How can a protein grip a surface that is part oily and part polar? On the HTH gntR-type domain-containing protein from Desulfosarcina ovata, helical leucines and proline-rich loop segments lie among glutamines and charged groups. A binder must cover the former without stranding the latter away from water. Ours is a nanobody, numbered sequentially along its chain, as is the target. All structures and binding effects here are computed estimates that experiments would need to confirm.

Target: MKLTRNQSNPLGVKEQIKRQIKGLIESGSLKAGAPIPPSRDLALTLGVNRNTTWAAYRELTKEGWLSTTTGSGTYVNQMKTTVTC

Starting nanobody: EVQLVESGGGVVQPGGSLRLSCAASGSTSSVLLMAWYRQAPGKQRELVALILNFDFTRSADSVKGRFTISRVNAKDTVYLQMNSLRPEDTALYYCYMKQFRGPDLIPYWGQGTLVTVSS

The two are predicted to dock like this:
């Protein structure tokens, strides 16, 4: 698969991934406590560097959207209702 | 169950334009991306363009500047605007979607719509 940097981008791909996941959480499509795919699977699917999706997940975790448990994977955070604001 | 239905294929002269549509129905609440792939006779299926919910897109080098993928207001419909068509763009064009399903990403394919570019 041949992919290039030919997209128009007011946001970089990391920020787009973050916005997409936040939007799905806010809409209820990804439910609190539900598991989500590892960042490396998103990188493969999107054809982007693994560091990009890893950084997106790391930032979402720091911002309180996701939680990661070693050996158990990544989950939508069980947030104390702050996501609805 | 997700169903993808393509439309807009047809025959066009070199330099012409077509717009393909793909409507998704069914359980589409957790879409990661939508995309168009194509397969020409005797060739492997290749990615043409993909789009996330917002303005991130990627396109193959062979279609850069000629094809534009877009979505309608975060709906389950995606378009491929194909301009300056060339005979080598002749192919079966497939709609593609990938959704979150717990820890997995699940692919879905349409049936394809034929685009023929010939004089």
């Amino acid at each position: 698969m041949k992919l290039t940097r030919n997209q128009s981008n007011p946001l970089g791909v990391k920020e787009q991934i973050k916005r997409q996941i936040k939007g799905l959480i806010e809409s209820g499509s990804l439910k609190a406590g539900a598991p989500i795919p590892p960042s490396r699977d998103l990188a493969l699917t999107l054809g982007v560097n693994r560091n990009t999706t890893w950084a997106a997940y790391r930032e979402l975790t720091k911002e309180g959207w996701l939680s990661t448990t070693t050996g158990s994977g990544t989950y939508v955070n069980q947030m104390k209702t702050t996501v609805t604001c | 169950e997700v169903q993808l239905v393509e439309s807009g294929g047809g025959v066009v002269q070199p330099g012409g334009s077509l717009r393909l549509s793909c409507a998704a129905s069914g359980s589409t609440s957790s879409v990661l991306l939508m995309a168009w792939y194509r397969q020409a006779p005797g060739k492997q299926r290749e990615l043409v363009a993909l789009i996330l919910n917002f303005d991130f897109t990627r396109s193959a080098d062979s279609v850069k500047g000629r094809f534009t993928i877009s979505r309608v207001n975060a709906k389950d419909t995606v378009y491929l605007q194909m301009n300056s068509l060339r005979p080598e763009d002749t192919a079966l064009y497939y709609c593609y979607m990938k959704q979150f399903r717990g820890p997995d990403l699940i692919p879905y394919w349409g049936q394809g719509t034929l685009v023929t570019v010939s004089s």

Each mutant alters the nanobody and is compared with the incumbent, the best design so far. Target residues are labelled as such.

## Mutant 1

Problem: S59 in CDR2 grazes target L3 and T4, while L105 in CDR3 rests against target P37, D41 and L42. What does S59G/L105F do?

Solution: It ranks far lower, with no reliable pose. Phenylalanine may crowd leucine's niche, or glycine may loosen the backbone.

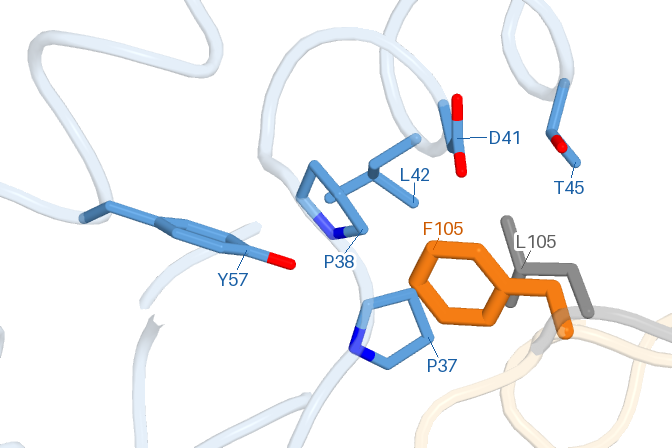
L105F near target P37, D41 and L42, with the old side chain gray, the new one orange and target residues blue. Dashes in these pictures mark polar contacts in a single prediction; only those that persist from model to model count as bonds in the text.

## Mutant 2

Problem: S59M/L105E lengthens the lightly touching serine and replaces the packed leucine with an acid. How does it fare?

Solution: This is a much poorer predicted binder, and its placement is uncertain. Glutamate could repel target D41, though methionine may also contribute.

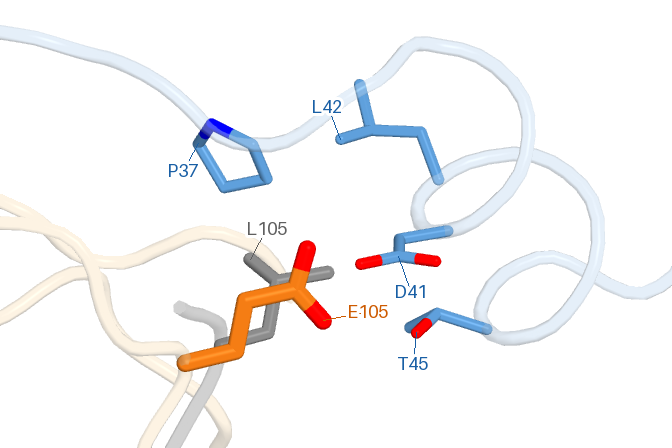
L105E overlaid near target P37, D41 and L42.

## Mutant 3

Problem: L52 in CDR2 packs against target Q16, Q20 and L46, and G102 brushes target P35, I36 and P37. What follows from L52A/G102Y?

Solution: Binding is predicted to be severely impaired, and no clear pose emerges. Alanine may leave a cavity, while tyrosine may lack room.

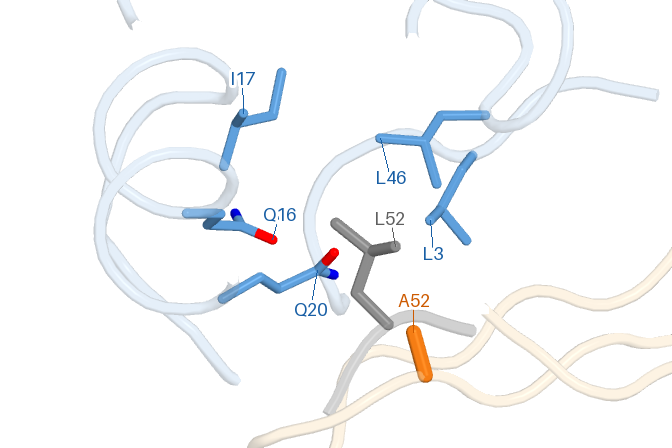
L52A near target Q16, Q20 and L46.

## Mutant 4

Problem: D55 in CDR2 hydrogen-bonds to target Q16, whereas Y96 has no steady target contact. Where does D55G/Y96F rank?

Solution: It ranks higher and becomes the incumbent. G55 bonds to target Q16 through its backbone, binder F54 now also packs against that glutamine, and F96 stays out of contact. Glycine may let the loop settle closer, but neither mutation is tested alone.

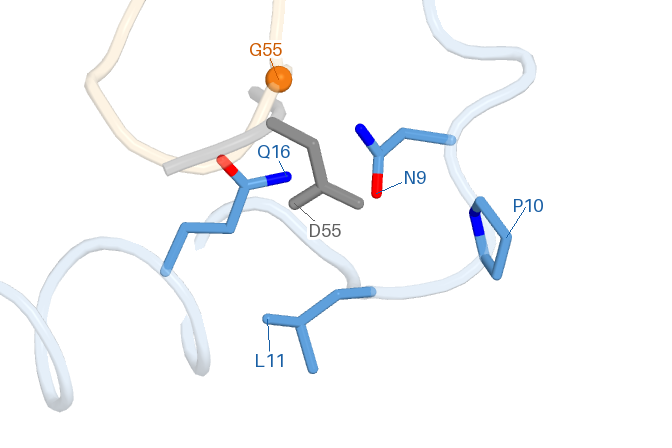
D55G near target N9 and Q16.

## Mutant 5

Problem: V31 and L32 in CDR1 both form backbone hydrogen bonds to target Q20. What happens with V31R/L32V?

Solution: By the model, it is far less likely to bind, and it has no dependable pose. Backbone bonds need precise geometry, which either new side chain could disturb.

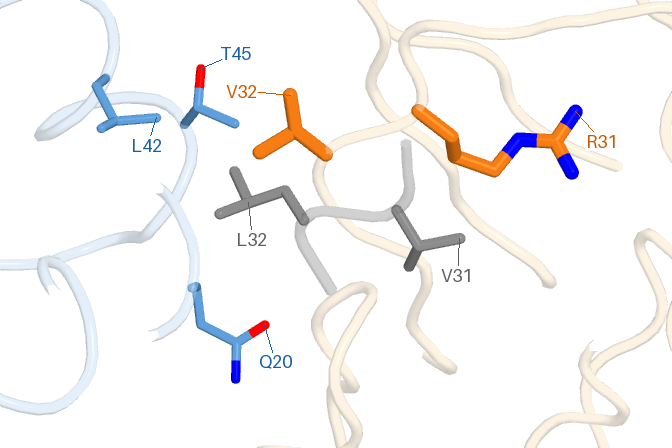
V31R/L32V near target Q20, L42 and T45.

## Mutant 6

Problem: F56 in CDR2 lies against target V13 and makes a backbone bond to target Q16. Q99 has no lasting contact. What about F56W/Q99K?

Solution: The pair is predicted to improve binding and is carried forward. W56 keeps the bond and covers target V13, Q16 and V48. The broader ring plausibly buries more oily surface, although K99, still out of contact, could help indirectly.

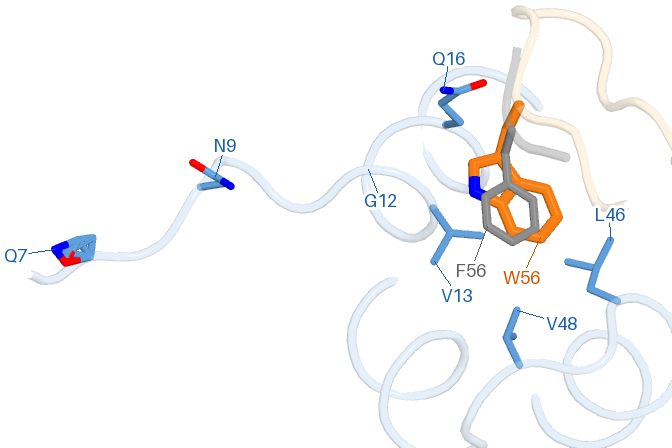
F56W near target V13, Q16 and V48.

## Mutant 7

Problem: V31 bonds to target Q20 through its backbone, and F54 leans on target R19 and Q20. How does V31T/F54L compare?

Solution: It ranks far worse, without a trustworthy pose. One mutation adds a hydroxyl and the other removes a ring, and this mutant alone cannot separate their effects.

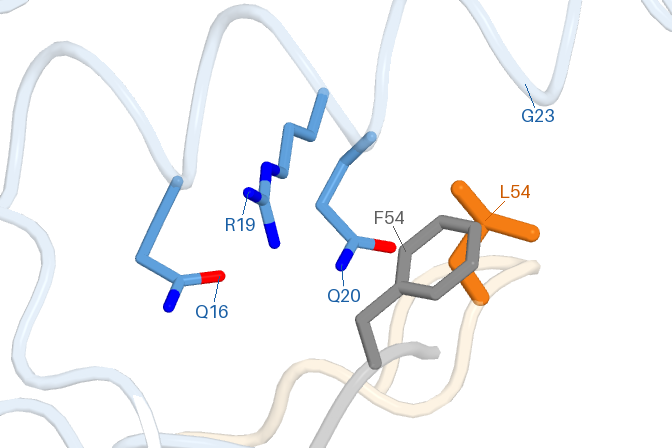
F54L near target Q16, R19 and Q20.

## Mutant 8

Problem: V31T/D104S alters the same valine along with an aspartate that skims target P37. What is the result?

Solution: It is a far poorer predicted binder. T31 retains the backbone bond and S104 still skims the proline, so the contacts offer no explanation. Suspicion falls on V31T, shared with the previous mutant.

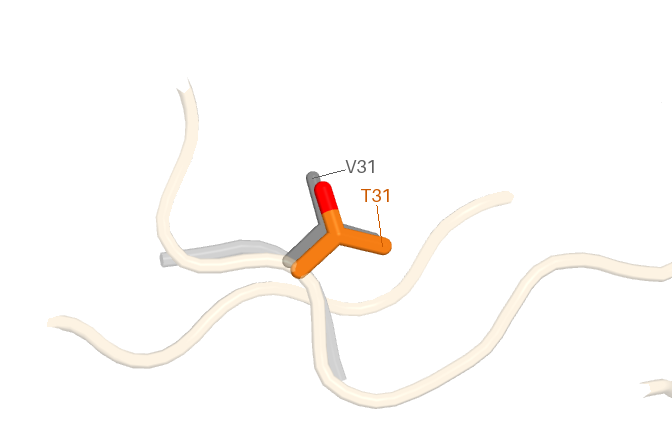
V31T, with no target residue close enough to be drawn.

## Mutant 9

Problem: F100 in CDR3 nestles among target L24, L30, P37 and L42, while P103 meets target P35. What does F100V/P103E bring?

Solution: The mutant ranks much lower and cannot be placed with confidence. Valine probably underfills this hydrophobic pocket, and losing proline may relax the loop.

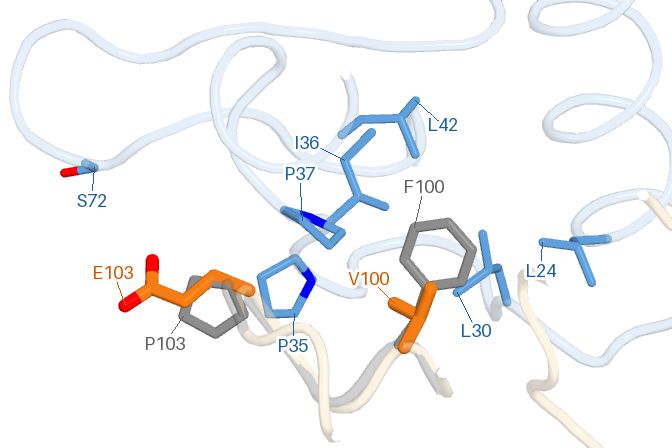
F100V/P103E near target L24, L30, P35, P37 and L42.

## Mutant 10

Problem: In the incumbent, L52 contacts target L46, and P103 contacts target P35. How does L52I/P103Y perform?

Solution: The model finds it much less likely to bind and settles on no pose. Isoleucine branches nearer the backbone and may fit differently, while tyrosine gives up proline's rigidity.

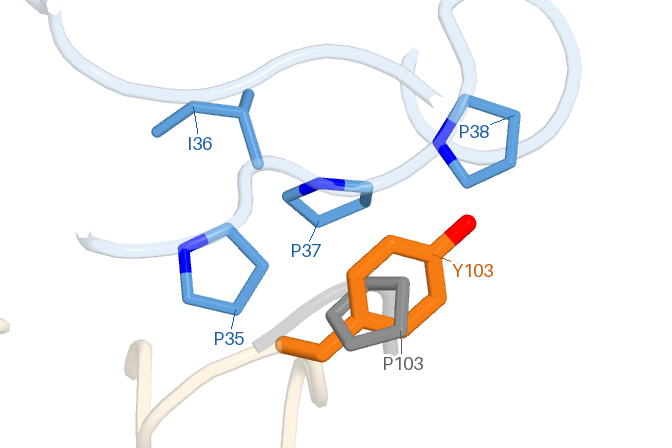
P103Y near target P35, I36 and P37.

## Mutant 11

Problem: L33 in CDR1 sits against target T45, and L52 against neighbouring target L46. What comes of making both aromatic with L33F/L52Y?

Solution: Predicted binding suffers greatly, and the pose is unresolved. Either ring might hold the nanobody off this helix.

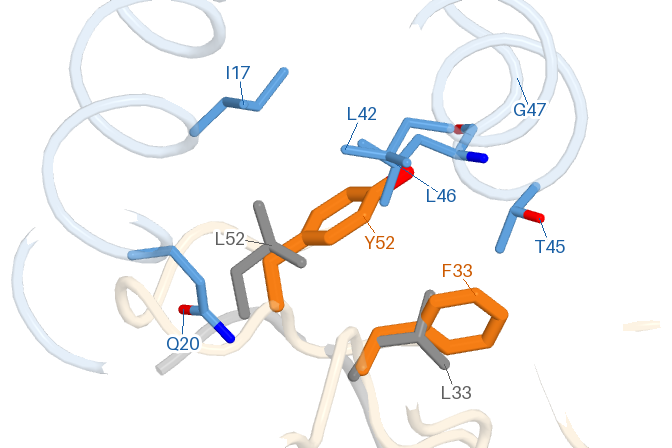
L33F/L52Y overlaid near target T45 and L46.

## Mutant 12

Problem: F100 occupies the pocket around target L24 and L42, and D104 lightly touches target P37. Where does F100Y/D104N land?

Solution: It ranks far worse and docks differently. Y100 now meets target P35, S72 and G73, while N104 has no steady contact. The oily pocket may not accommodate a hydroxyl.

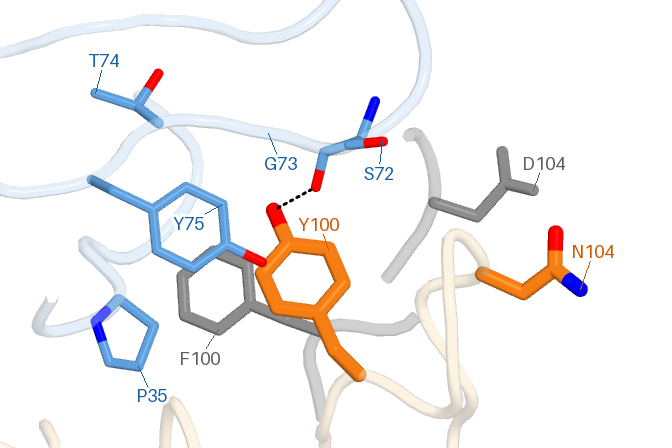
F100Y/D104N in an overlay near target P35, S72 and G73.

## Mutant 13

Problem: L33 and K98 both press on target T45, and the lysine also hydrogen-bonds to it. What is the effect of L33I/K98R?

Solution: The result is a much poorer predicted binder with no convincing pose. Both swaps preserve chemical character, suggesting that shape matters around this threonine.

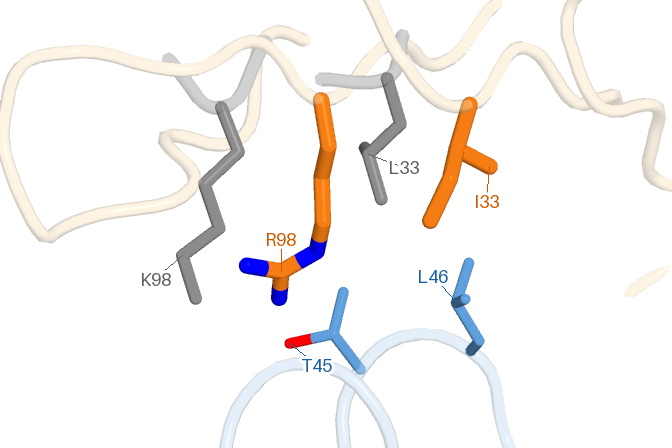
L33I/K98R near target T45 and L46.

## Mutant 14

Problem: F54 rests on target R19 and Q20, and P103 on target P35. How does F54W/P103S rank?

Solution: It ranks far lower, with its docking in doubt. Tryptophan may be too bulky here, or serine may leave CDR3 too flexible.

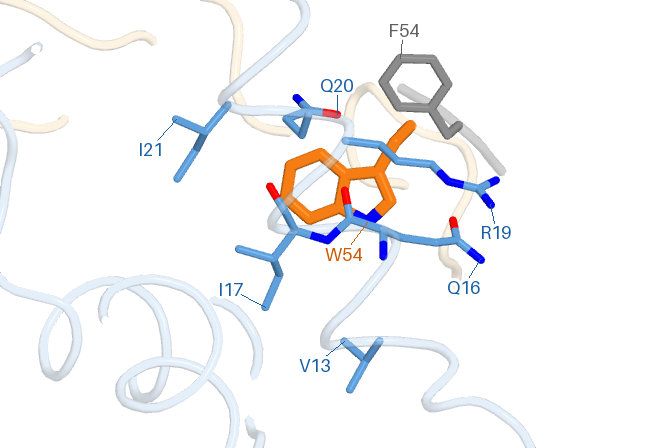
F54W overlaid near target Q16, R19 and Q20.

## Mutant 15

Problem: L33F/F100Y enlarges both the leucine on target T45 and the ring in the hydrophobic pocket. What should we expect?

Solution: The pair is predicted to impair binding sharply, leaving no credible pose. Each mutation has appeared in another low-ranking mutant, so either could be responsible.

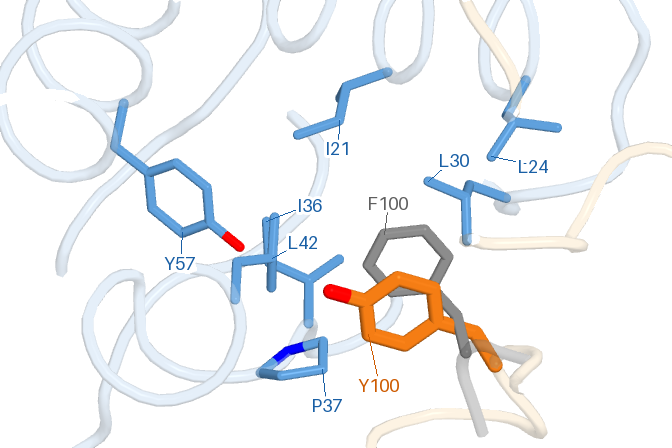
F100Y overlaid near target L24, L30, P37 and L42.

## Mutant 16

Problem: R58 in CDR2 bonds to the backbone of target L46 and lies against target G47, while F100 fills its pocket. What does R58N/F100L do?

Solution: It is far less likely to bind, by the model, and lacks a firm pose. Asparagine may not reach the backbone, and leucine may not replace a flat ring.

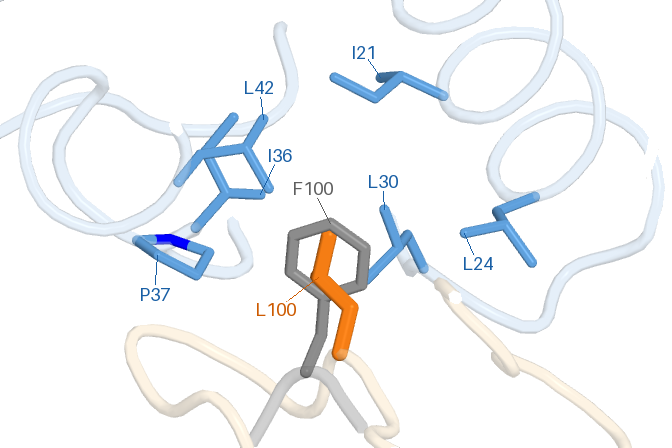
F100L near target L24, L30, P37 and L42.

## Mutant 17

Problem: F54L/D104S changes the ring on target R19 and Q20 and the aspartate grazing target P37. How does this combination fare?

Solution: It is a better predicted binder and takes over as incumbent. L54 packs against target Q16 and R19, S104 still grazes the proline, and binder N53 loses a backbone bond to target Q20. These contacts do not clearly explain the gain. Each mutation previously ranked far worse alongside V31T, which strongly implicates that threonine.

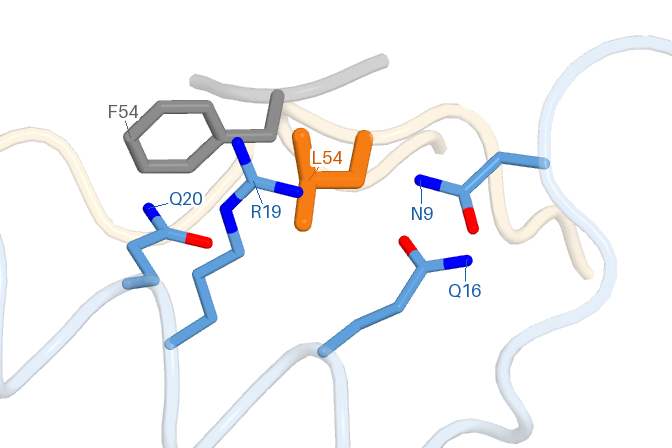
F54L near target Q16, R19 and Q20.

## Mutant 18

Problem: L33 contacts target T45, and G102 brushes target P35, I36 and P37. What happens with L33F/G102N?

Solution: It ranks much worse, and no reliable pose is found. Phenylalanine may crowd the threonine, or the loop may need glycine's freedom to turn.

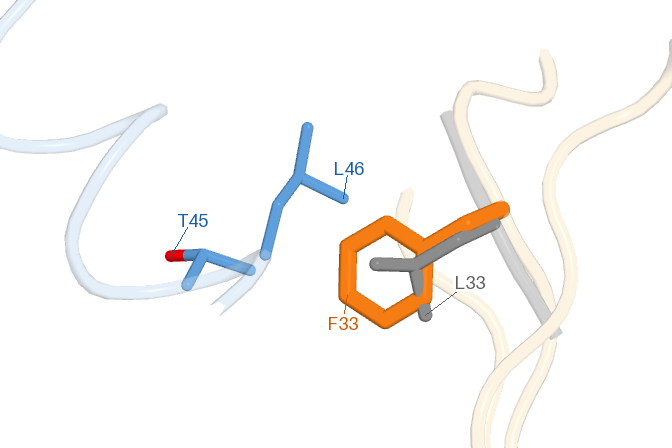
L33F near target T45 and L46.

## Mutant 19

Problem: N53 packs against target Q20. W56 covers target V13 and V48 and makes a backbone bond to target Q16. How does N53T/W56Y compare?

Solution: It ranks lower, so the incumbent stays. T53 hydrogen-bonds to target Q20, while Y56 keeps the backbone bond and touches target V13 and Q16 but loses target V48. That loss may outweigh the new bond, consistent with the earlier gain when tryptophan replaced phenylalanine.

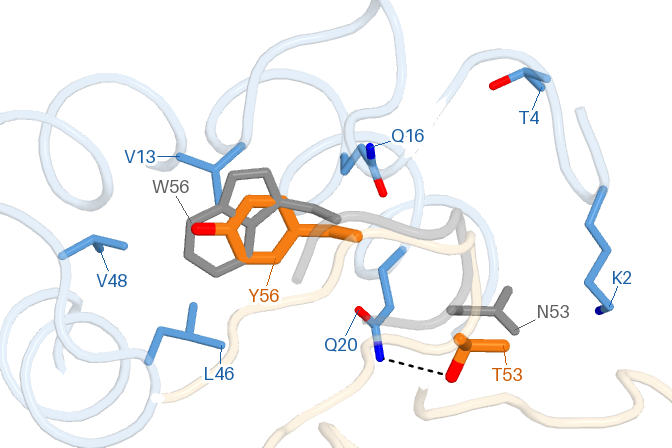
N53T/W56Y near target V13, Q16, Q20 and V48.

## What the target asks of a binder

The best design is mutant 17, carrying F54L/D55G/F56W/Y96F/Q99K/D104S. It is a far better predicted binder than the starting nanobody, with a confidently modelled interface.

Final nanobody: EVQLVESGGGVVQPGGSLRLSCAASGSTSSVLLMAWYRQAPGKQRELVALILNLGWTRSADSVKGRFTISRVNAKDTVYLQMNSLRPEDTALYYCFMKKFRGPSLIPYWGQGTLVTVSS

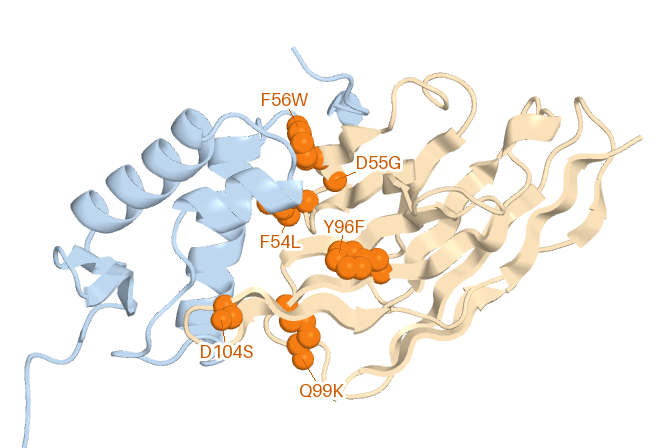
The final complex, with the target pale blue, the binder pale orange and side chains that differ from the start as orange spheres.

Because mutations come in pairs, individual preferences remain inferences. In CDR3, the predictions favor phenylalanine at 100 for the pocket of target L24, L30, P37 and L42, supported by binder P103 and L105, with glycine at 102. Along the neighbouring helix, they favor binder L33 and K98 on target T45, L52 on target L46, and the long R58 reaching target G47.

Target Q20 and Q16 are met by backbone hydrogen bonds, from binder V31 and L32 and from binder G55 and W56, respectively. The favored CDR2 combines that glycine with leucine at 54 and a broad tryptophan at 56 spanning target V13 and V48.

The predictions argue against threonine at 31, a smaller or hydroxylated side chain at 100, and reshaping the leucines at 33, 52 and 105. On this target, even a chemically conservative swap appears risky where the fit is already close.